Researcher: What are we starting from?
The target, a metallopeptidase family protein from Actinomycetota: MPADEGGREAPDLERFQELVEEALEEFPEQFLKLIQNVAVIVEEVATPQDAATAGVRNPINLLGLYIGVPFTKWGREWSGHLPDVIKIYRLPILAISRNDAEIRNRVRNVVLHELGHRAGLDEERLRELGVF
The binder, a nanobody: QVQLVETGGGLVQAGGSLRLSCAASGSTSSINSMGWFRQAPGKEREFVATINWDGGYTYYADSVKGRFTISRDNGKNMVYLQMHSLKPEDTAIYYCAAFVADPGNPGAPESYWGQGTQVTVSS

The two are predicted to dock like this:
């Protein structure tokens, strides 16, 4: 059935945050224990500084960013200054997601991507944790 | 590669209406969404609206919600921005954008941009 009206409205911030929490809960328990001290926060779009940190030229192309120490030092008391953080950027995720299920899937993939590239978890390790 | 061409810009009085069009060509089957951004002189490019390519969500900046409507033409690779109740503050170059998720690099999807079309709203 052809439709010419606008689609349904994207999730607002509160609903998007719920979808982020739901996405994190989809990980296996052993993975959740590994990242239990990582704060996951939602922002609308990356700042220019965040984009530069990620090596991404256009902030609108950045879906997420891990800020913290490598996993080789993760969870040790010496690193207790600030908690590690994963930022999730709402606008670009909404731009490539068609429904709630796709949002959850993209959040999950962003978390894995950031942990793999910035925190040192490779694909073999993630498979052992049951994520793949 | 995706190529985008905007049309429909022009000069209009405050309170008036315009309809922008964007035609997409190239590897369009990979597009997740298309949308509009705008850039006024001396300001950063800002988000206006997006629509998912095959249905799904629309999303509007607060500054245009209720005045602008984004839509797509099924099967024609066209996206439209219907603008009503235009204000001088809406004066900007309007850019069409297409967003493509990259399964191999989920942290940095690709975006493609048109060259822009000028919208000028006079007092």
């Amino acid at each position: 059935m052809p439709a010419d009206e606008g689609g349904r409205e994207a999730p607002d911030l509160e609903r998007f945050q719920e979808l982020v929490e739901e996405a994190l809960e989809e990980f296996p328990e052993q993975f959740l224990k590994l990242i239990q001290n990582v704060a996951v926060i939602v922002e609308e779009v990356a700042t220019p500084q965040d984009a530069a940190t990620a090596g991404v030229r256009n902030p609108i192309n950045l879906l997420g960013l891990y800020i913290g120490v490598p996993f080789t030092k993760w969870g040790r008391e010496w690193s207790g200054h600030l908690p590690d953080v994963i930022k999730i950027y709402r606008l670009p995720i909404l731009a490539i997601s068609r429904n709630d299920a796709e949002i959850r899937n993209r959040v999950r993939n962003v978390v894995l991507h950031e942990l793999g590239h910035r925190a040192g978890l490779d694909e073999e390790r993630l498979r052992e944790l049951g994520v793949f | 590669q995706v190529q985008l061409v905007e049309t429909g810009g022009g000069l209009v009085q405050a309170g008036g209406s315009l309809r922008l069009s964007c035609a997409a060509s190239g590897s369009t089957s990979s597009i997740n969404s298309m949308g509009w951004f705008r850039q006024a002189p001396g300001k950063e490019r800002e988000f206006v609206a997006t629509i998912n390519w095959d249905g799904g969500y629309t999303y509007y900046a607060d500054s245009v919600k209720g005045r602008f409507t984004i839509s797509r033409d099924n099967g024609k690779n066209m996206v439209y921005l219907q603008m009503h109740s235009l204000k001088p503050e809406d004066t900007a170059i309007y850019y069409c954008a297409a967003f493509v998720a990259d399964p191999g690099n989920p942290g940095a999807p690709e975006s493609y941009w048109g060259q822009g079309t000028q919208v000028t709203v006079s007092s």
Where does it sit, and how far can the answers be trusted?

Modeller: Structures and binding effects alike are computed here; nothing is measured. Residues are numbered sequentially along each chain, so the nanobody numbers follow no antibody scheme. The target's site combines an N-terminal loop (Asp4 to Pro11), a greasy patch around Ile60 to Leu63 and Leu91 to Ile96, a polar stretch from Ser97 to Asp100, and a helix carrying Asn109 and His113. His113 belongs to the HExxH motif typical of zinc metallopeptidases. The binder's CDR2 covers the loop and the polar stretch, while CDR3 lies over the greasy patch and the His113 helix.

Researcher: Take Ser33Gly in CDR1, Tyr57Gln in CDR2 and Gly107Glu in CDR3 together. Is this design expected to increase the affinity of the binder for the target?

Modeller: No; a large decrease is expected, so the starting design remains the incumbent. Tyr57 spreads over the target's Arg8, Ala10, Pro11, Ser97, Arg98, Asn99 and Ile103 and hydrogen-bonds to Asp100. Gln57 keeps only Ala10 and adds Glu9. Gly33 also loses the serine's hydrogen bond to the backbone of Ala95, and Glu107 reaches His113 but sits near the like-charged Glu114. Losing the broad aromatic ring probably hurts, though the three mutations aren't separated.

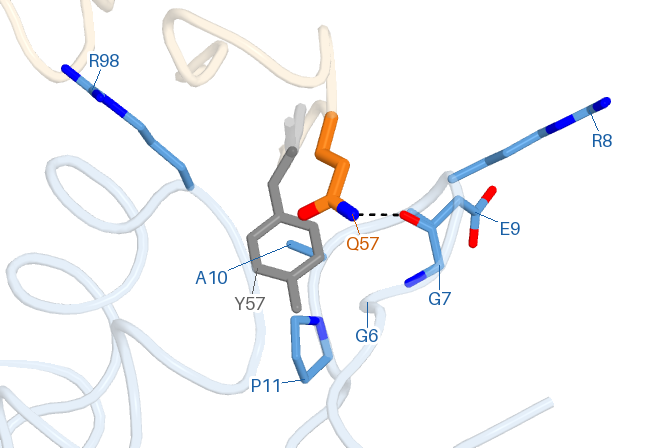
Tyr57Gln near the target's Arg8, Glu9, Ala10, Pro11 and Arg98, with the old side chain gray, the new one orange and target residues blue. In every panel, a dashed line is a polar contact in that particular model; the discussion ignores those that don't recur across predictions.

Researcher: What verdict would you give Phe99Trp plus Ser111His, both in CDR3, for binding the target?

Modeller: Unfavourable; predicted binding goes down sharply, and the incumbent stays. Phe99 packs against the target's Ile60 and Ala95, and Ser111 hydrogen-bonds to Asn61. The model can't place the new design reliably, so its contacts are unknown. Both replacements are larger than the originals, and a poor fit is one possible reason.

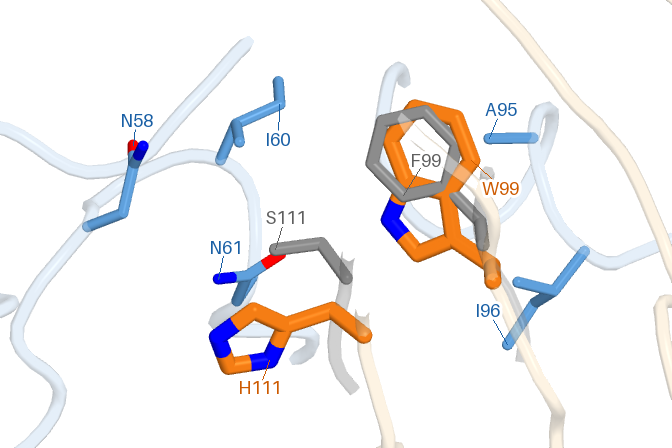
Phe99Trp and Ser111His beside the target's Ile60, Asn61, Ala95 and Ile96.

Researcher: After the Ser33Val, Gly56Tyr and Pro106Phe mutations, is the binding to the target going down?

Modeller: Yes, it goes down a lot in the prediction, and the incumbent holds. Ser33 hydrogen-bonds to the backbone of Ala95, Gly56 in CDR2 pairs backbone to backbone with Arg8, and Pro106 in CDR3 packs on Asn109 and His113. No trustworthy placement emerges for the mutant, so none of the three can be blamed individually. Valine does lack the polar group that serves Ser33, which may contribute.

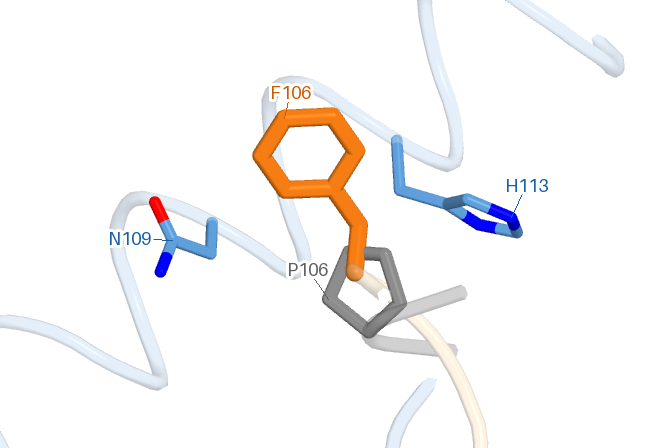
Pro106Phe beside the target's Asn109 and His113.

Researcher: How's binding affected by Asp54Trp in CDR2 with Asn105Tyr in CDR3?

Modeller: Positively, according to the prediction: this design is better and becomes the incumbent, carrying both mutations forward. Asn105 makes one hydrogen bond to His113. Tyr105 packs on Asn109, Leu112 and His113 and hydrogen-bonds to the backbone of the last two. Asp54 only grazes Arg98, and Trp54 settles on nothing. The larger aromatic surface at 105 is a plausible source of the gain, but the pair is tested only together.

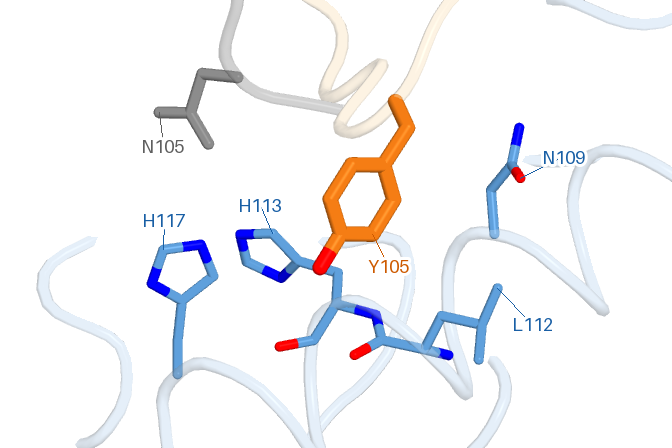
Asn105Tyr near the target's Asn109, Leu112, His113 and His117, with the old binder laid onto the new pose.

Researcher: On that incumbent, are Asp102Tyr and Ala108Tyr, both in CDR3, expected to increase the affinity of the binder for the target?

Modeller: No; no real change is expected, and the incumbent is kept. Asp102 uses its backbone to hydrogen-bond to Arg106, a link that disappears with Tyr102. Ala108 grazes Asn61 and Leu63, whereas Tyr108 packs properly on Leu63. The lost link and the new greasy contact may roughly offset each other.

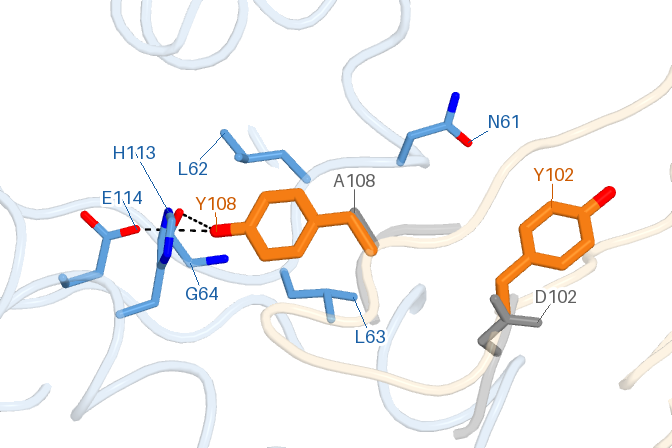
Ala108Tyr and Asp102Tyr near the target's Asn61, Leu62, Leu63, His113 and Glu114.

Researcher: What verdict would you give Pro106Ser with Gly107Ile for binding the target?

Modeller: Unfavourable; predicted binding goes down heavily, leaving the incumbent in place. Pro106 packs on His113, but Ser106 finds no lasting contact. Ile107 takes up packing on His113 where Gly107 has only light touches. Serine is smaller and more polar than proline, so lost packing at 106 may matter, but the contacts don't show which mutation does the damage.

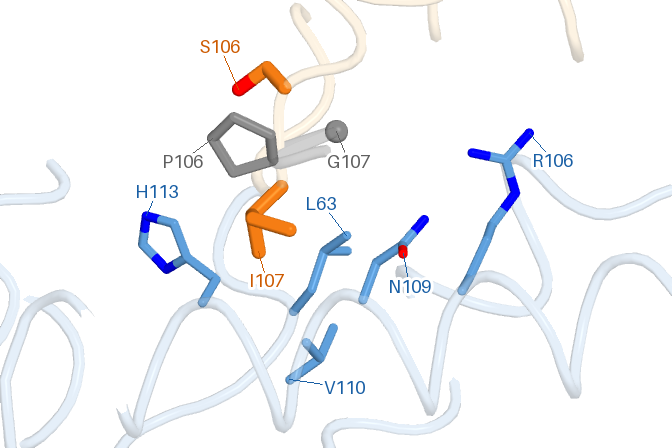
Gly107Ile and Pro106Ser beside the target's Leu63, Arg106, Asn109, Val110 and His113.

Researcher: After Tyr59Ile in CDR2, with Gly104Tyr and Gly107Arg in CDR3, is the binding to the target going down?

Modeller: Yes, a large drop is predicted, and the incumbent stays. Tyr59 packs on Ala10, Arg90, Leu91 and Leu94 and hydrogen-bonds to Glu44 and Arg90; Ile59 keeps only Leu94. Tyr104 gains packing on Arg127, and Arg107 gains Val56, Leu62 and a salt bridge with Glu114. These additions evidently don't compensate in the model. Isoleucine can't replace the tyrosine's polar contacts, a likely part of the loss.

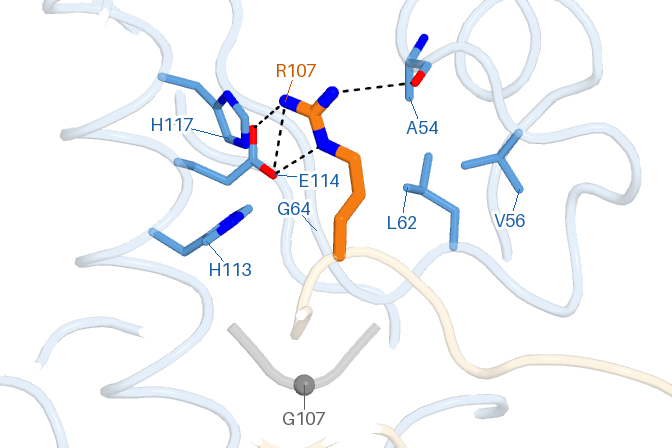
Gly107Arg near the target's Ala54, Val56, Leu62, His113 and Glu114, with the old binder laid onto the new pose.

Researcher: How's binding affected by Gly55Leu and Tyr59Phe, both in CDR2?

Modeller: Negatively, and by a wide margin in the prediction, so the incumbent is unchanged. Gly55 merely brushes Arg98, while Tyr59 has the packing and hydrogen bonds just described. The mutant's placement is too uncertain to read contacts from. Phenylalanine keeps the ring but lacks the hydroxyl, so losing the polar link to Glu44 and Arg90 may contribute; Gly55Leu could equally be responsible.

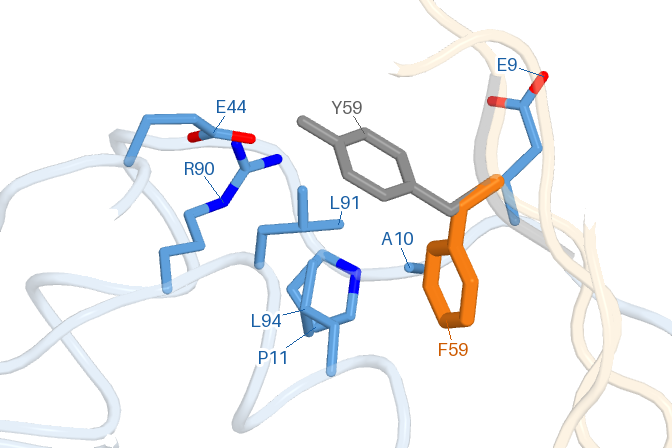
Tyr59Phe near the target's Glu44, Arg90, Leu91 and Leu94, with the variant laid onto the earlier design's pose.

Researcher: Now Trp54Asp, which restores the starting residue, together with Val100Ser and Pro109Ile in CDR3. Is this design expected to increase the affinity of the binder for the target?

Modeller: Yes, an increase is expected, and this becomes the incumbent: Asp54, Ser100 and Ile109 go forward alongside Tyr105. Pro109 packs on Asn61 and Leu63. Ile109 keeps both, adds Pro92 and Ile96, and pairs backbone to backbone with Asn61. Asp54 and Ser100 touch the target only lightly. A greasy side chain suits this greasy patch, so Ile109 plausibly helps, but the three mutations aren't tested apart.

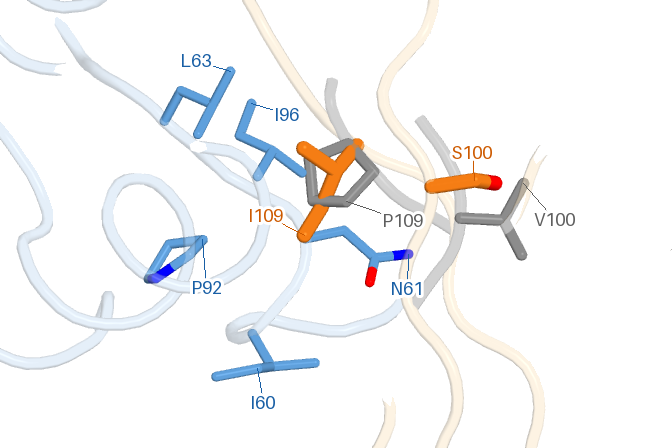
Pro109Ile and Val100Ser beside the target's Ile60, Asn61, Leu63, Pro92 and Ile96.

Researcher: What verdict would you give Ser33Tyr, Asn52Ser in CDR2 and Ile109Gln for binding the target?

Modeller: Unfavourable; predicted binding goes down steeply, and the incumbent remains. Gln109 keeps Asn61 and Leu63 and hydrogen-bonds to the backbone of Ile60, but gives up Pro92 and Ile96. Ser52 loses packing on Arg98. Tyr33 actually gains contacts with Ile96 and Ser97. Putting a polar chain on the greasy patch may be costly, though the combination hides each mutation's share.

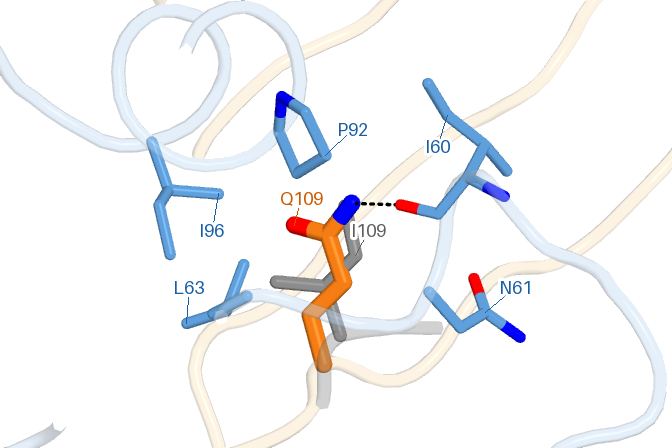
Ile109Gln beside the target's Ile60, Asn61, Leu63, Pro92 and Ile96.

Researcher: After the Asp54Gln and Tyr105Leu mutations, is the binding to the target going down?

Modeller: No, it stays about level in the prediction, and the incumbent is retained. Gln54 brushes Arg98 just as Asp54 does. Tyr105 now packs on His113 and Glu123, and Leu105 loses both. The contacts don't explain why that loss costs so little.

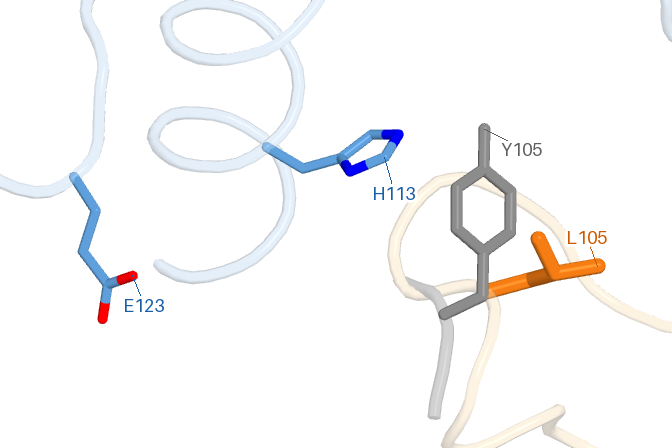
Tyr105Leu near the target's His113 and Glu123.

Researcher: How's binding affected by Tyr57Glu, Pro106Ile and Ser111Leu?

Modeller: Negatively, with a large predicted loss, so the incumbent stands. Tyr57 holds its wide set of contacts from Arg8 to Ile103, Pro106 packs on Asn109, His113 and Phe132, and Ser111 hydrogen-bonds to Asn61. The mutant has no dependable placement. Glutamate, like glutamine, lacks the aromatic ring, which may be one cause among three candidates.

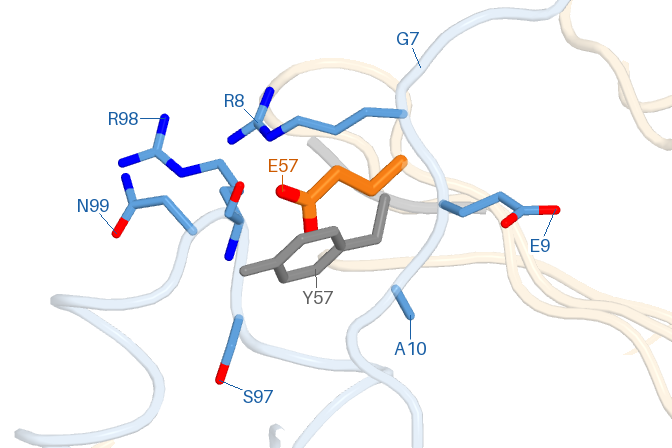
Tyr57Glu near the target's Arg8, Glu9, Ala10, Ser97, Arg98 and Asn99, with the variant laid onto the earlier design's pose.

Researcher: Are Asn52Asp, Gly56Pro and Ala101Val, the last in CDR3, expected to increase the affinity of the binder for the target?

Modeller: No; a plain decrease is expected, and the incumbent is kept. Asp52 still packs on Arg98 and Val101 on Ile96, as their predecessors do. Pro56 loses the backbone pairing with Arg8, and nearby Tyr57 drops Ser97 and Ile103. That lost pairing is a reasonable suspect, not an isolated cause.

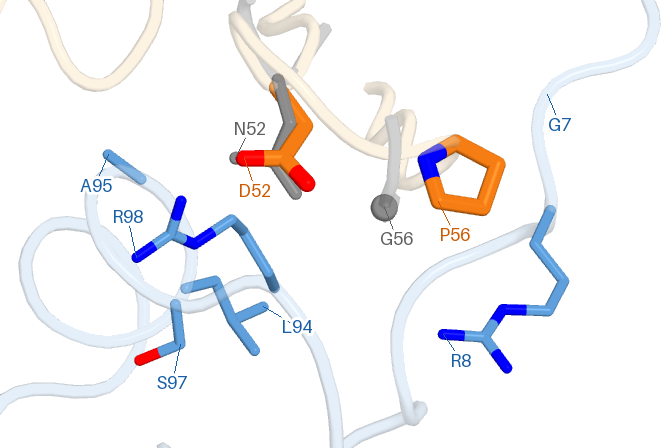
Gly56Pro and Asn52Asp near the target's Gly7, Arg8, Ala95, Ser97 and Arg98.

Researcher: What verdict would you give Ser33Arg, Thr58Tyr in CDR2 and Phe99Tyr for binding the target?

Modeller: Unfavourable; predicted binding goes down markedly, and the incumbent survives. Arg33 still hydrogen-bonds to the backbone of Ala95 and adds Leu94. Tyr58 keeps its backbone pairing with Arg8 and Ala10 and gains packing on Ala3, Gly7, Arg8 and Glu9. Tyr99, however, loses Ile60, and Tyr59 loses its hydrogen bond to Glu44. With so many gains beside those losses, the contacts don't fully explain the result.

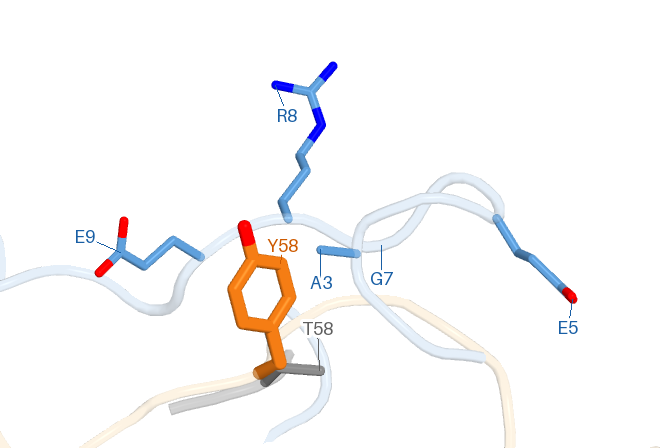
Thr58Tyr near the target's Ala3, Glu5, Gly7, Arg8 and Glu9.

Researcher: After the Ile51Lys and Tyr59Asp mutations in CDR2 and Gly107Trp in CDR3, is the binding to the target going down?

Modeller: No, it is predicted to hold about level, so the incumbent doesn't change. Ile51 packs on Gly6; Lys51 forms a salt bridge with Asp4. Asp59 gives up Glu44, Leu91 and Leu94 but makes a salt bridge with Arg90. Trp107 keeps the backbone pairing with Leu63 and packs on His113. The new opposite-charge pairs may offset the lost packing.

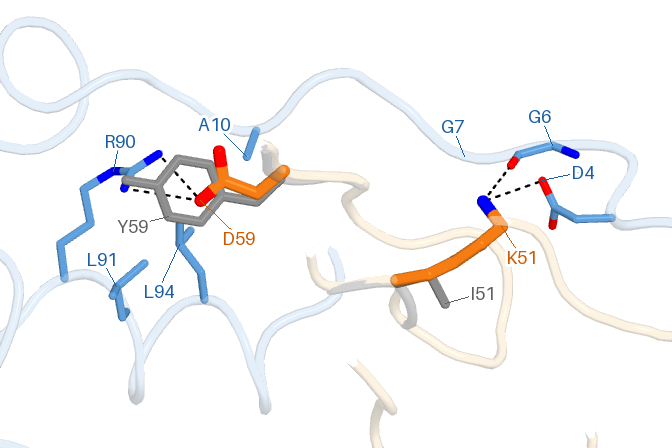
Tyr59Asp and Ile51Lys near the target's Asp4, Gly6, Ala10, Arg90, Leu91 and Leu94.

Researcher: How's binding affected by Asn32Ser in CDR1 with Ala108Ser in CDR3?

Modeller: It isn't, really; the prediction is about flat, and the incumbent stays. Ser32 packs on Ile96 as Asn32 does, and Ser108 grazes Val56, Asn61 and Leu63 much as Ala108 does. Small side chains replaced by small ones leave the interface nearly unchanged, which fits the result.

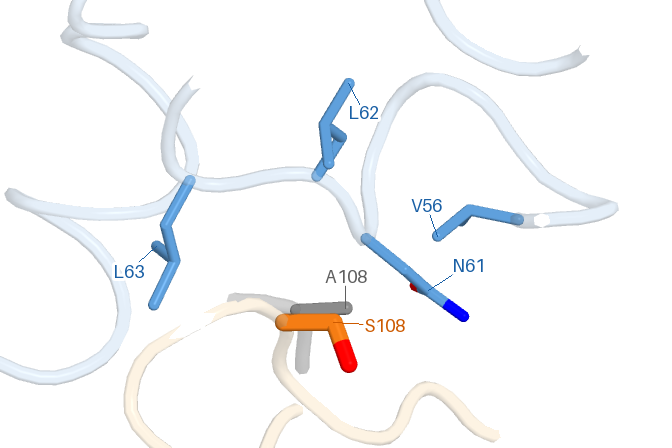
Ala108Ser near the target's Val56, Asn61, Leu62 and Leu63.

Researcher: Which design finishes as the overall best?

Modeller: The incumbent with Val100Ser, Asn105Tyr and Pro109Ile relative to the start; position 54 is back to aspartate. It is predicted to bind far better than the starting design.
Final binder: QVQLVETGGGLVQAGGSLRLSCAASGSTSSINSMGWFRQAPGKEREFVATINWDGGYTYYADSVKGRFTISRDNGKNMVYLQMHSLKPEDTAIYYCAAFSADPGYPGAIESYWGQGTQVTVSS

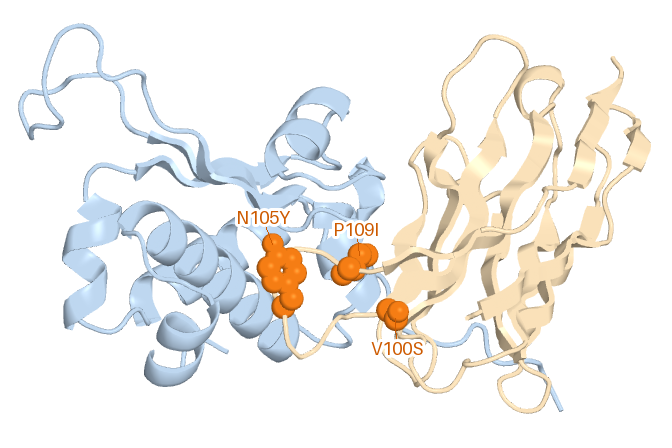
The whole final complex, with the target pale blue, the binder pale orange and the side chains that differ from the start as orange spheres.

Researcher: So what does this target want from a binder?

Modeller: The predictions favor a broad aromatic at 57, lying across the N-terminal loop and the Ser97 to Asp100 stretch; both polar replacements fall in much weaker designs. At 59, they favor a side chain that can engage Arg90: tyrosine does, and aspartate is tolerated, while the designs with isoleucine or phenylalanine do badly. Over the greasy patch, they favor phenylalanine at 99 and isoleucine at 109, with glutamine at 109 best avoided.

Small serines at 33 and 111, proline at 106 and glycine at 56 also look worth keeping, since every design that changes them is predicted to be worse. Those changes always come in combinations, so this is caution rather than proof. Tyrosine at 105 arrives with a gain, yet leucine later holds level, so its own value is unsettled. Position 107 is mixed: tryptophan is tolerated in one combination, while glutamate, isoleucine and arginine appear in poor ones. Positions 32, 54, 102 and 108 look more forgiving. Above all, extra contacts alone don't guarantee better predicted binding.